Interviewer: What is the target?

Designer: A DUF3990 domain-containing protein from Moorella, possibly just one domain of it.

Interviewer: And the site?

Designer: A largely hydrophobic helical face, charged loops and an aromatic patch. The structures and every effect on binding come from computation, not experiment.

Interviewer: The target sequence is MVRVFIGFHGTSKASADMILLDKRFLPSNREDEWLGKGIYFFEDDPDQAIDWCVRARKYKEWAILKTIIEAQEVLDLTRKLEWDMFLSIIKQLQGKMKQTKYKGKRLLNGVAINFICQQFPYEVVRAVFLVPGRSYPYDITNIPPVQIQICVKEERCIKSIEQWRCSNGGF

The starting minibinder, with 75 residues, is VSYKKIQDFLDSSSDAFEKFLDAVYRKKYGDDYEEKIAKLPGDEDDEDARFSDSEKEYLSSYGVTPKEYLKAIRQ

Co-folded model of the target and the binder:
Amino acid sequence: MVRVFIGFHGTSKASADMILLDKRFLPSNREDEWLGKGIYFFEDDPDQAIDWCVRARKYKEWAILKTIIEAQEVLDLTRKLEWDMFLSIIKQLQGKMKQTKYKGKRLLNGVAINFICQQFPYEVVRAVFLVPGRSYPYDITNIPPVQIQICVKEERCIKSIEQWRCSNGGF
Amino acid sequence: VSYKKIQDFLDSSSDAFEKFLDAVYRKKYGDDYEEKIAKLPGDEDDEDARFSDSEKEYLSSYGVTPKEYLKAIRQ
């Protein structure tokens, strides 16, 4: 069964122009990201991508790209059974790690996910994170602010790319 | 991908994961990575070691330290 996602990717305007011209994203070599190596999107939430551009990257000029992502093999950590499976796998990998020269080293989630994706044909990893904050207004509401991130492992899953908004010219 | 297939792979006596880690650490530290790793202190219980530099930068953009983020996740 093919799953379809709408992802928003924030980047510099210059990079966005190149992506739109080439109709493809550049491969990433970052192996230590939260969900491992791949192309990252905020699902259904362009404001999260804008925050990334403005607050984290501080681009002088930025653009938000809207993509359609289609995948058959999805590791969806927002689902209870897949999350439980993932936790079991991480615990087992940690146990194996203790029997090697890497005893005492911390296993990053991204490294574990990269290993899993090397062995199994996952095309997309999807997970929920708390929007970063040092405190939350729980005196007002117990509903936490969250974001859904999509890490695309296989470029072929990106079916369309269009500019959704840009700095200084977009409102 | 079936859960059973993943579990069967992990149950094998393969050293595939250790070889994968060898490649990861060789890329990070170079060909002498084994000597360098042996001299590093353990960080299994170090909460800051849960985060890469890029993840720390992302958190910092929101004014958040790794410890604050972990505390929020655990609450």

In the first trial, are the binder mutations Gly42→Pro and Ala49→Gly tolerated without loss of affinity?

Designer: Yes, predicted affinity is about unchanged. Both loop positions only graze the target, before and after. The starting design stays.

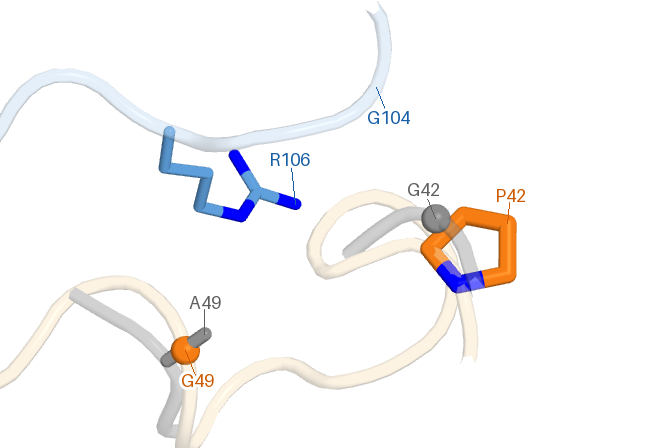
Gly42→Pro and Ala49→Gly near target Gly104 and Arg106, with old side chains gray, new ones orange and target residues blue. The close-ups each come from a single predicted structure, whose polar contacts are dashed; a bond that most other predictions lack is treated as absent in the text.

Interviewer: Is the Phe17→Asn, Ser61→Glu variant worse at binding than the start?

Designer: Yes, far worse in the prediction. Small, polar Asn17 keeps target Leu93 but loses Leu107 and Phe115. That probably outweighs Glu61's new salt bridge to target Arg57.

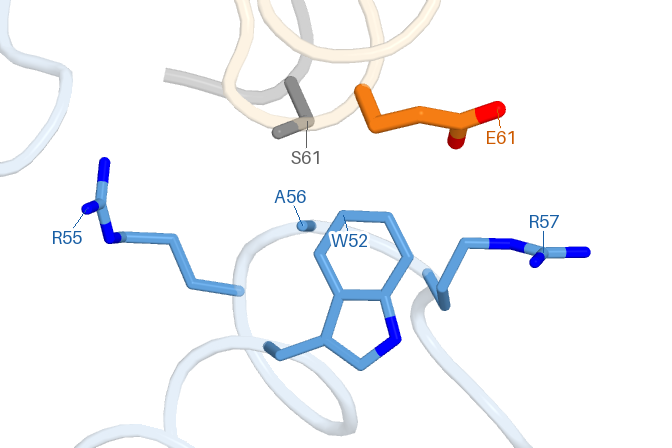
Ser61→Glu with target Trp52, Ala56 and Arg57.

Interviewer: With Phe20→Val, Arg50→Asp and Tyr58→Phe, does it bind less well?

Designer: Yes, it is predicted to. Asp50 turns repulsion from target Arg106 into a salt bridge, but Val20 loses target Val111, Asn114 and Gln118, and Phe58 lacks the hydroxyl that bonded to target Gln147.

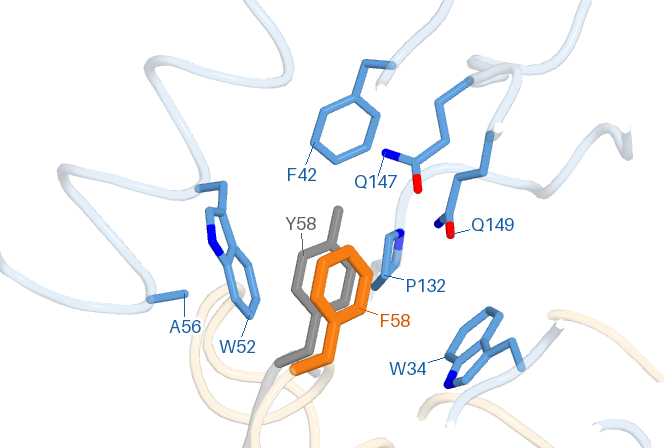
Tyr58→Phe with target Trp34, Trp52, Pro132 and Gln147.

Interviewer: True or false: Phe20→Ala, Glu34→Asp and Asp53→Ser would cost some binding.

Designer: True, modelled binding drops. Ala20, like valine, reaches only target Phe115, and the shorter Asp34 loses the salt bridge to target Lys101. Position 53 remains peripheral.

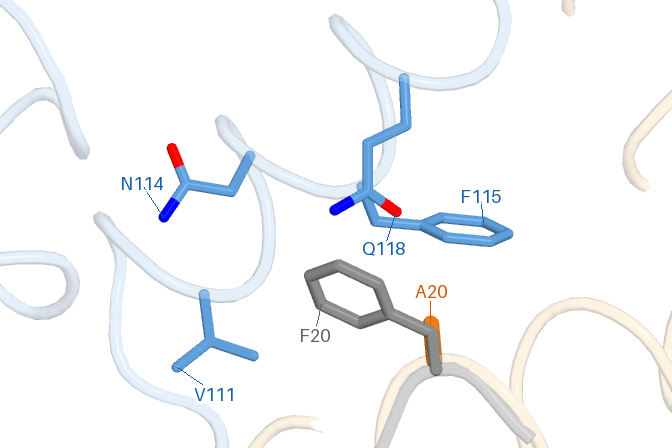
Phe20→Ala with target Val111, Asn114, Phe115 and Gln118.

Interviewer: Is Asp53→Ser tolerated alongside Glu55→Ile?

Designer: Yes, with similar computed affinity. Ile55 still lies against target Trp34, so glutamate's hydrogen bond to it seems dispensable. The start remains the best design so far.

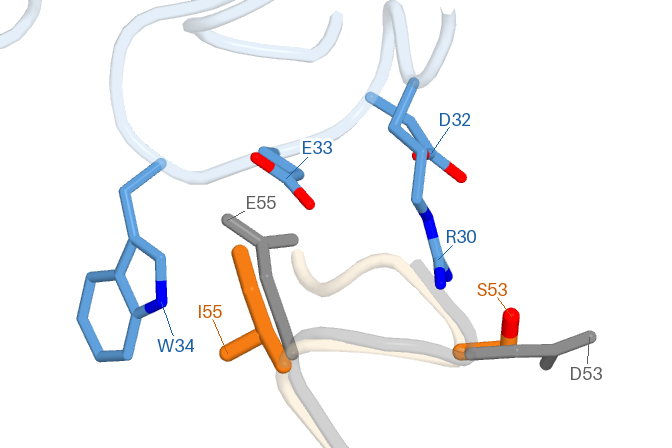
Asp53→Ser and Glu55→Ile near target Asp32, Glu33 and Trp34.

Interviewer: Is the Tyr3→Trp, Ser14→Lys, Arg50→Leu variant a worse binder?

Designer: No, it is predicted to be better, and all three carry forward. Trp3 keeps target Met85, Lys14 newly reaches target Lys96 and Gln99, and Leu50 meets target Arg106 without a like charge. Removing that repulsion may help, though this trial cannot separate the three.

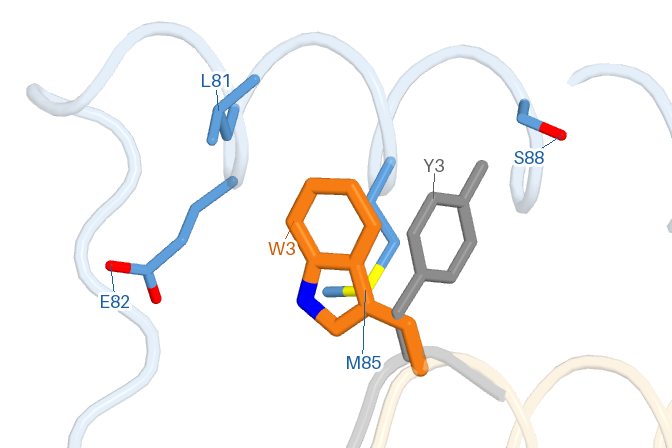
Tyr3→Trp with target Met85 and Ser88.

Interviewer: Do Trp3→Tyr, Leu40→Ser and Ser54→Gln make it bind less well than that design?

Designer: No, about as well in the model, and they aren't kept. Tyr3 still covers target Met85, Ser40 takes over a backbone hydrogen bond to target Lys105, and Gln54 trades a hydrogen bond to target Glu33 for packing.

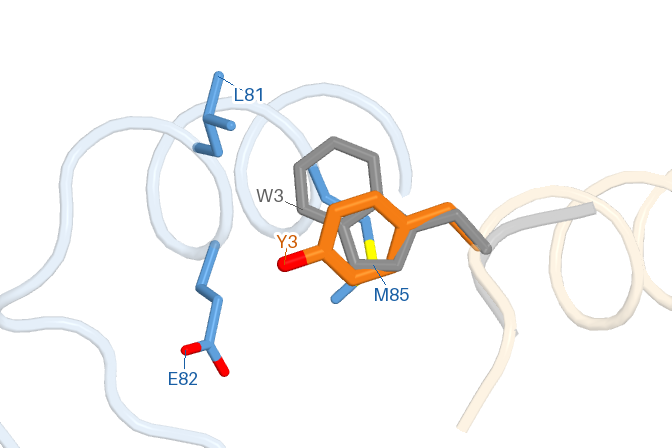
Trp3→Tyr with target Leu81, Glu82 and Met85.

Interviewer: True or false: Lys14→Asn would cost binding.

Designer: False, predicted binding is retained. Asn14 loses target Lys96 and Gln99, so those contacts apparently add little. Lys14 stays.

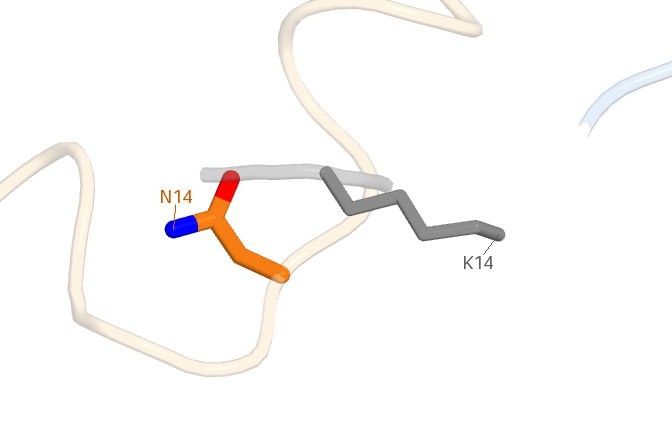
Lys14→Asn, with the old binder overlaid on the new pose and no target residue near enough to draw.

Interviewer: Are Leu10→Tyr, Phe17→Trp and Asp43→Gln tolerated?

Designer: No, predicted affinity falls sharply. Tyr10 loses target Ile89, and backbone bonds from the binder's loop to target Gly104 and Lys105 are partly lost. Yet Trp17 keeps its neighbours, and both new rings hydrogen-bond to the target backbone, so contacts explain this only partly.

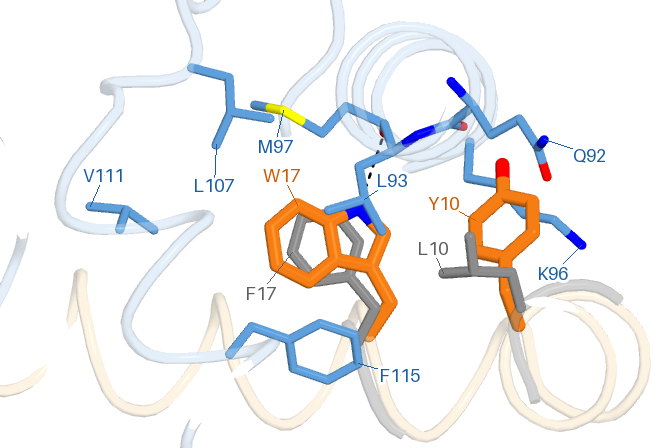
Leu10→Tyr and Phe17→Trp with target Gln92, Leu93, Lys96 and Phe115.

Interviewer: Is the Gln7→Lys variant worse than the best design so far?

Designer: Yes, it is computed to be worse. Gln7 hydrogen-bonds to target Gln92, which lysine only brushes. Since this mutation comes alone, the amide pairing likely matters.

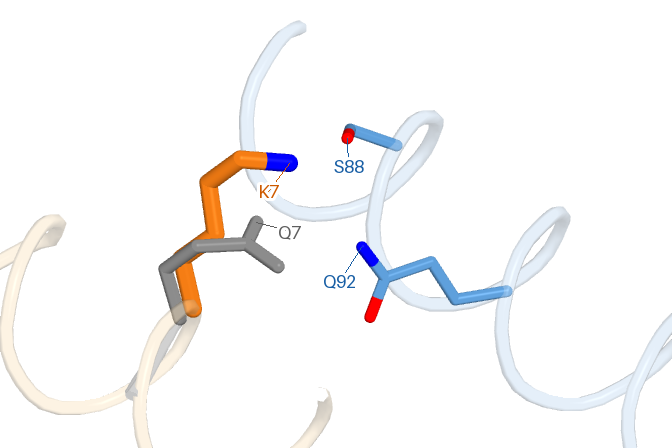
Gln7→Lys with target Ser88 and Gln92.

Interviewer: Does the Phe9→Ile, Ser54→Lys variant bind less well?

Designer: Yes, according to the prediction. Phe9's ring rests on target Phe115, Gln119 and Phe120, while isoleucine scarcely reaches Gln119. Lys54 loses the hydrogen bond to target Glu33 and forms no salt bridge despite its charge.

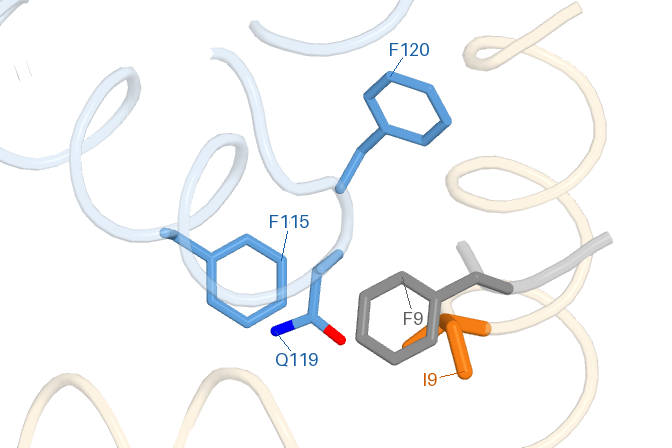
Phe9→Ile with target Phe115, Gln119 and Phe120.

Interviewer: True or false: Ser13→Gln, Phe17→Leu and Tyr25→Ile would cost binding.

Designer: True, a loss is predicted. Leu17 is hydrophobic but misses target Leu107, perhaps underfilling the pocket. Ile25 keeps target Tyr102, and position 13 had little contact to lose.

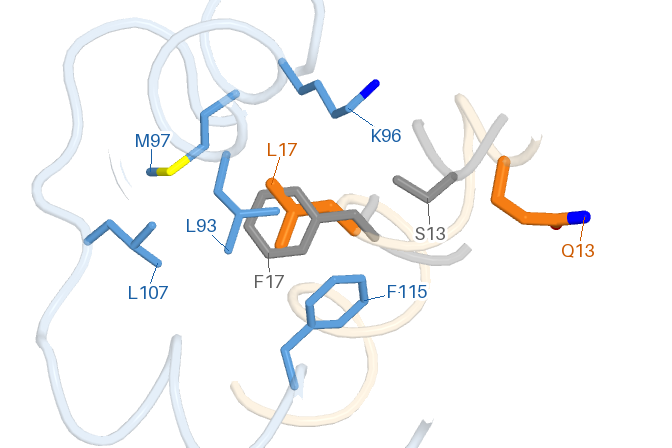
Ser13→Gln and Phe17→Leu with target Leu93, Met97, Leu107 and Phe115.

Interviewer: Is Ser61→Ala tolerated?

Designer: Yes, and predicted affinity even improves, so it carries forward. Serine touched target Arg55 and Ala56, whereas alanine touches target Trp52 and Ala56. A methyl group probably suits that nonpolar spot, and alanine also favors the helix it sits in.

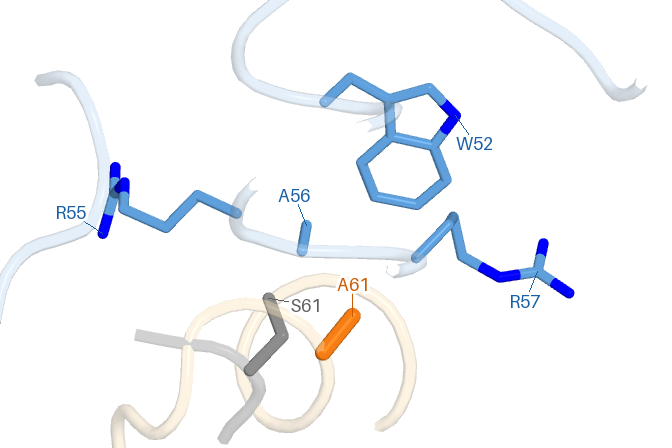
Ser61→Ala with target Trp52, Arg55 and Ala56.

Interviewer: Is the Val1→Ala, Asp22→Tyr, Gly63→Ser variant worse than that one?

Designer: Yes, far worse in the model. Ala1 loses target Glu73 and the packing from Phe120 to Tyr122. Tyr22 gives up a salt bridge to target Lys101 and hydrogen bonds to Tyr102, while Ser63 loses a backbone bond to target Arg134. Any of these could contribute.

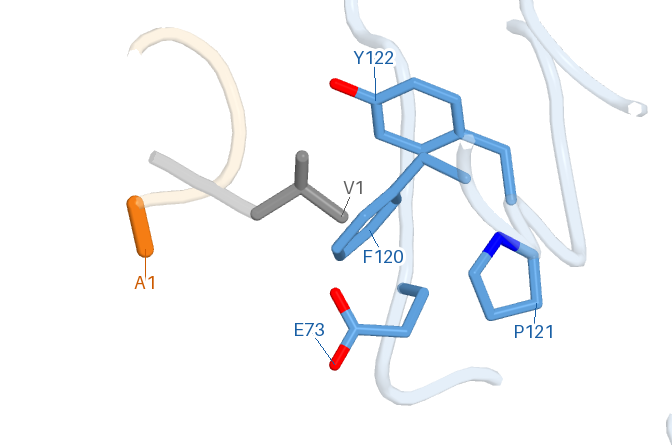
Val1→Ala with target Glu73, Phe120, Pro121 and Tyr122.

Interviewer: With Leu50→Met, Glu68→Gln and Tyr69→Pro, does it bind less well?

Designer: Yes, predicted binding is weaker. Met50 keeps target Arg106, and Glu68 had little contact. Pro69 is the likeliest cause: it abandons target Trp34, Leu130 and Pro132, and proline can disrupt a helix.

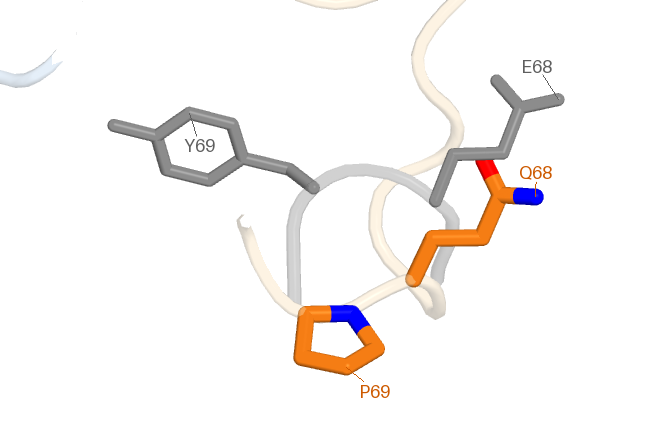
Glu68→Gln and Tyr69→Pro, with the old binder overlaid on the new pose and no target residue near enough to draw.

Interviewer: True or false: Ser54→Tyr and Glu55→Gln would cost binding.

Designer: False, they gain predicted binding and both are kept. Serine already touched the target's acidic loop, but Tyr54 spreads across it from Arg30 to Trp34 and hydrogen-bonds to Glu33. Gln55 keeps target Trp34 and removes a negative charge near that loop, which may also help.

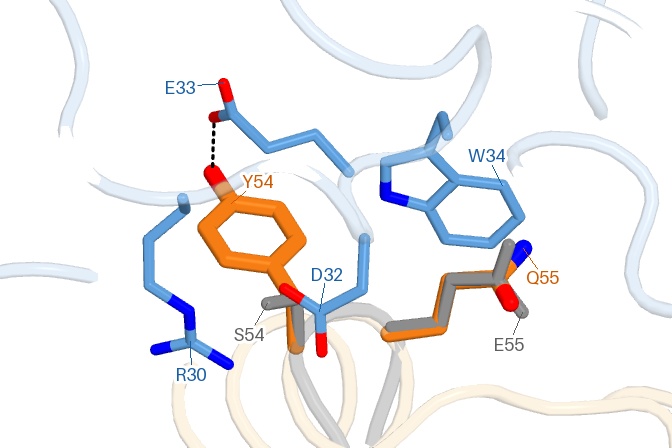
Ser54→Tyr and Glu55→Gln with target Arg30, Asp32, Glu33 and Trp34.

Interviewer: Are Trp3→Phe, Ala49→Gly and Tyr54→Ser tolerated?

Designer: No, much predicted affinity is lost. Ser54 holds only target Glu33, Phe3 loses target Ile89, and Gly49 eases off target Arg106. Gly49 and a smaller ring at position 3 appeared in neutral trials, so suspicion falls mainly on losing Tyr54.

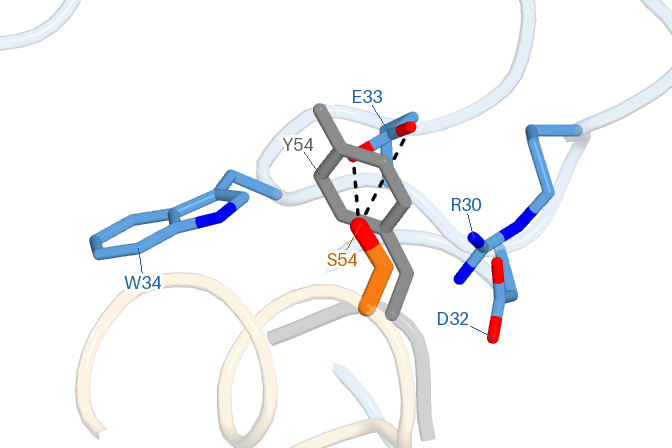
Tyr54→Ser with target Arg30, Asp32, Glu33 and Trp34.

Interviewer: Is the Ala16→Ile, Tyr62→Asn, Gly63→Ser variant worse?

Designer: Yes, far worse by prediction. Ile16 keeps target Phe115, but Asn62 loses target Trp52, Arg55 and Ala56, retaining only Pro132. Ser63 again loses the backbone bond to target Arg134, so this turn may need glycine's flexibility.

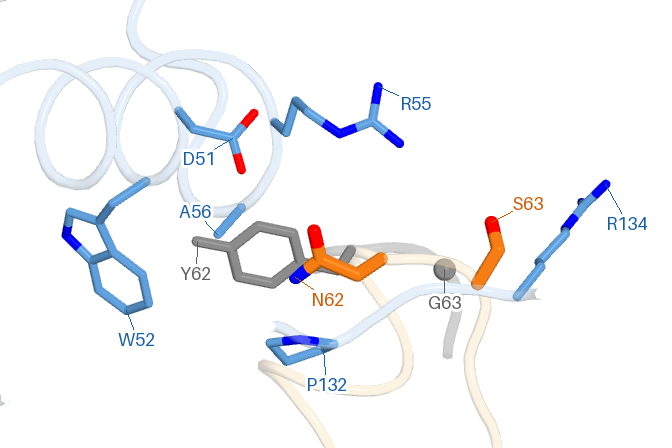
Tyr62→Asn and Gly63→Ser with target Trp52, Arg55, Pro132 and Arg134.

Interviewer: Which design is best overall?

Designer: The one with Tyr3→Trp, Ser14→Lys, Arg50→Leu, Ser54→Tyr, Glu55→Gln and Ser61→Ala. Its modelled interface is confident, and it is predicted to bind far better than the start. Its sequence is VSWKKIQDFLDSSKDAFEKFLDAVYRKKYGDDYEEKIAKLPGDEDDEDALFSDYQKEYLSAYGVTPKEYLKAIRQ

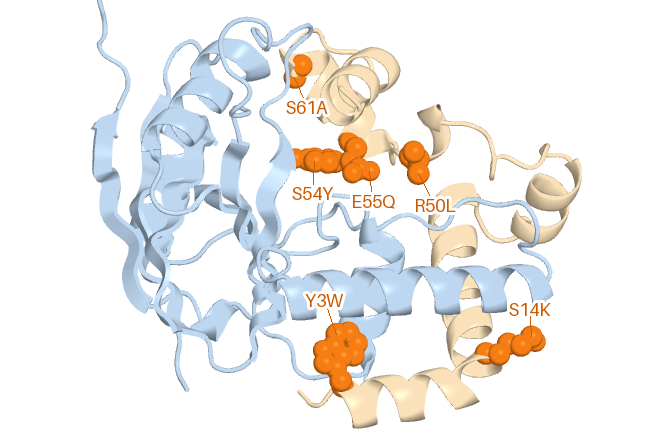
The final complex, with the target pale blue, the binder pale orange and side chains that differ from the start as orange spheres.

Interviewer: What does this target want from a binder?

Designer: The predictions favor Phe9, Phe17 and Phe20 on the binder's first helix, surrounding target Phe115, with Val1 and Leu10 packing nearby. They favor binder Tyr54 across the acidic loop, and Tyr58, Tyr62 and Tyr69 on the patch formed by target Trp34, Trp52 and Pro132. They also favor small, nonpolar Ala61, Gly63 in the turn, an amide at position 7 for target Gln92, and acidic Asp22 and Glu34 for target Lys101. Binder positions 14, 42 and 53 look permissive.

They disfavor shrinking the anchoring rings, enlarging positions 10 and 17 together, proline at 69 and, tentatively, a positive charge facing target Arg106. Most of this is inferred from grouped mutations, and the most direct evidence is for Gln7 and Ala61.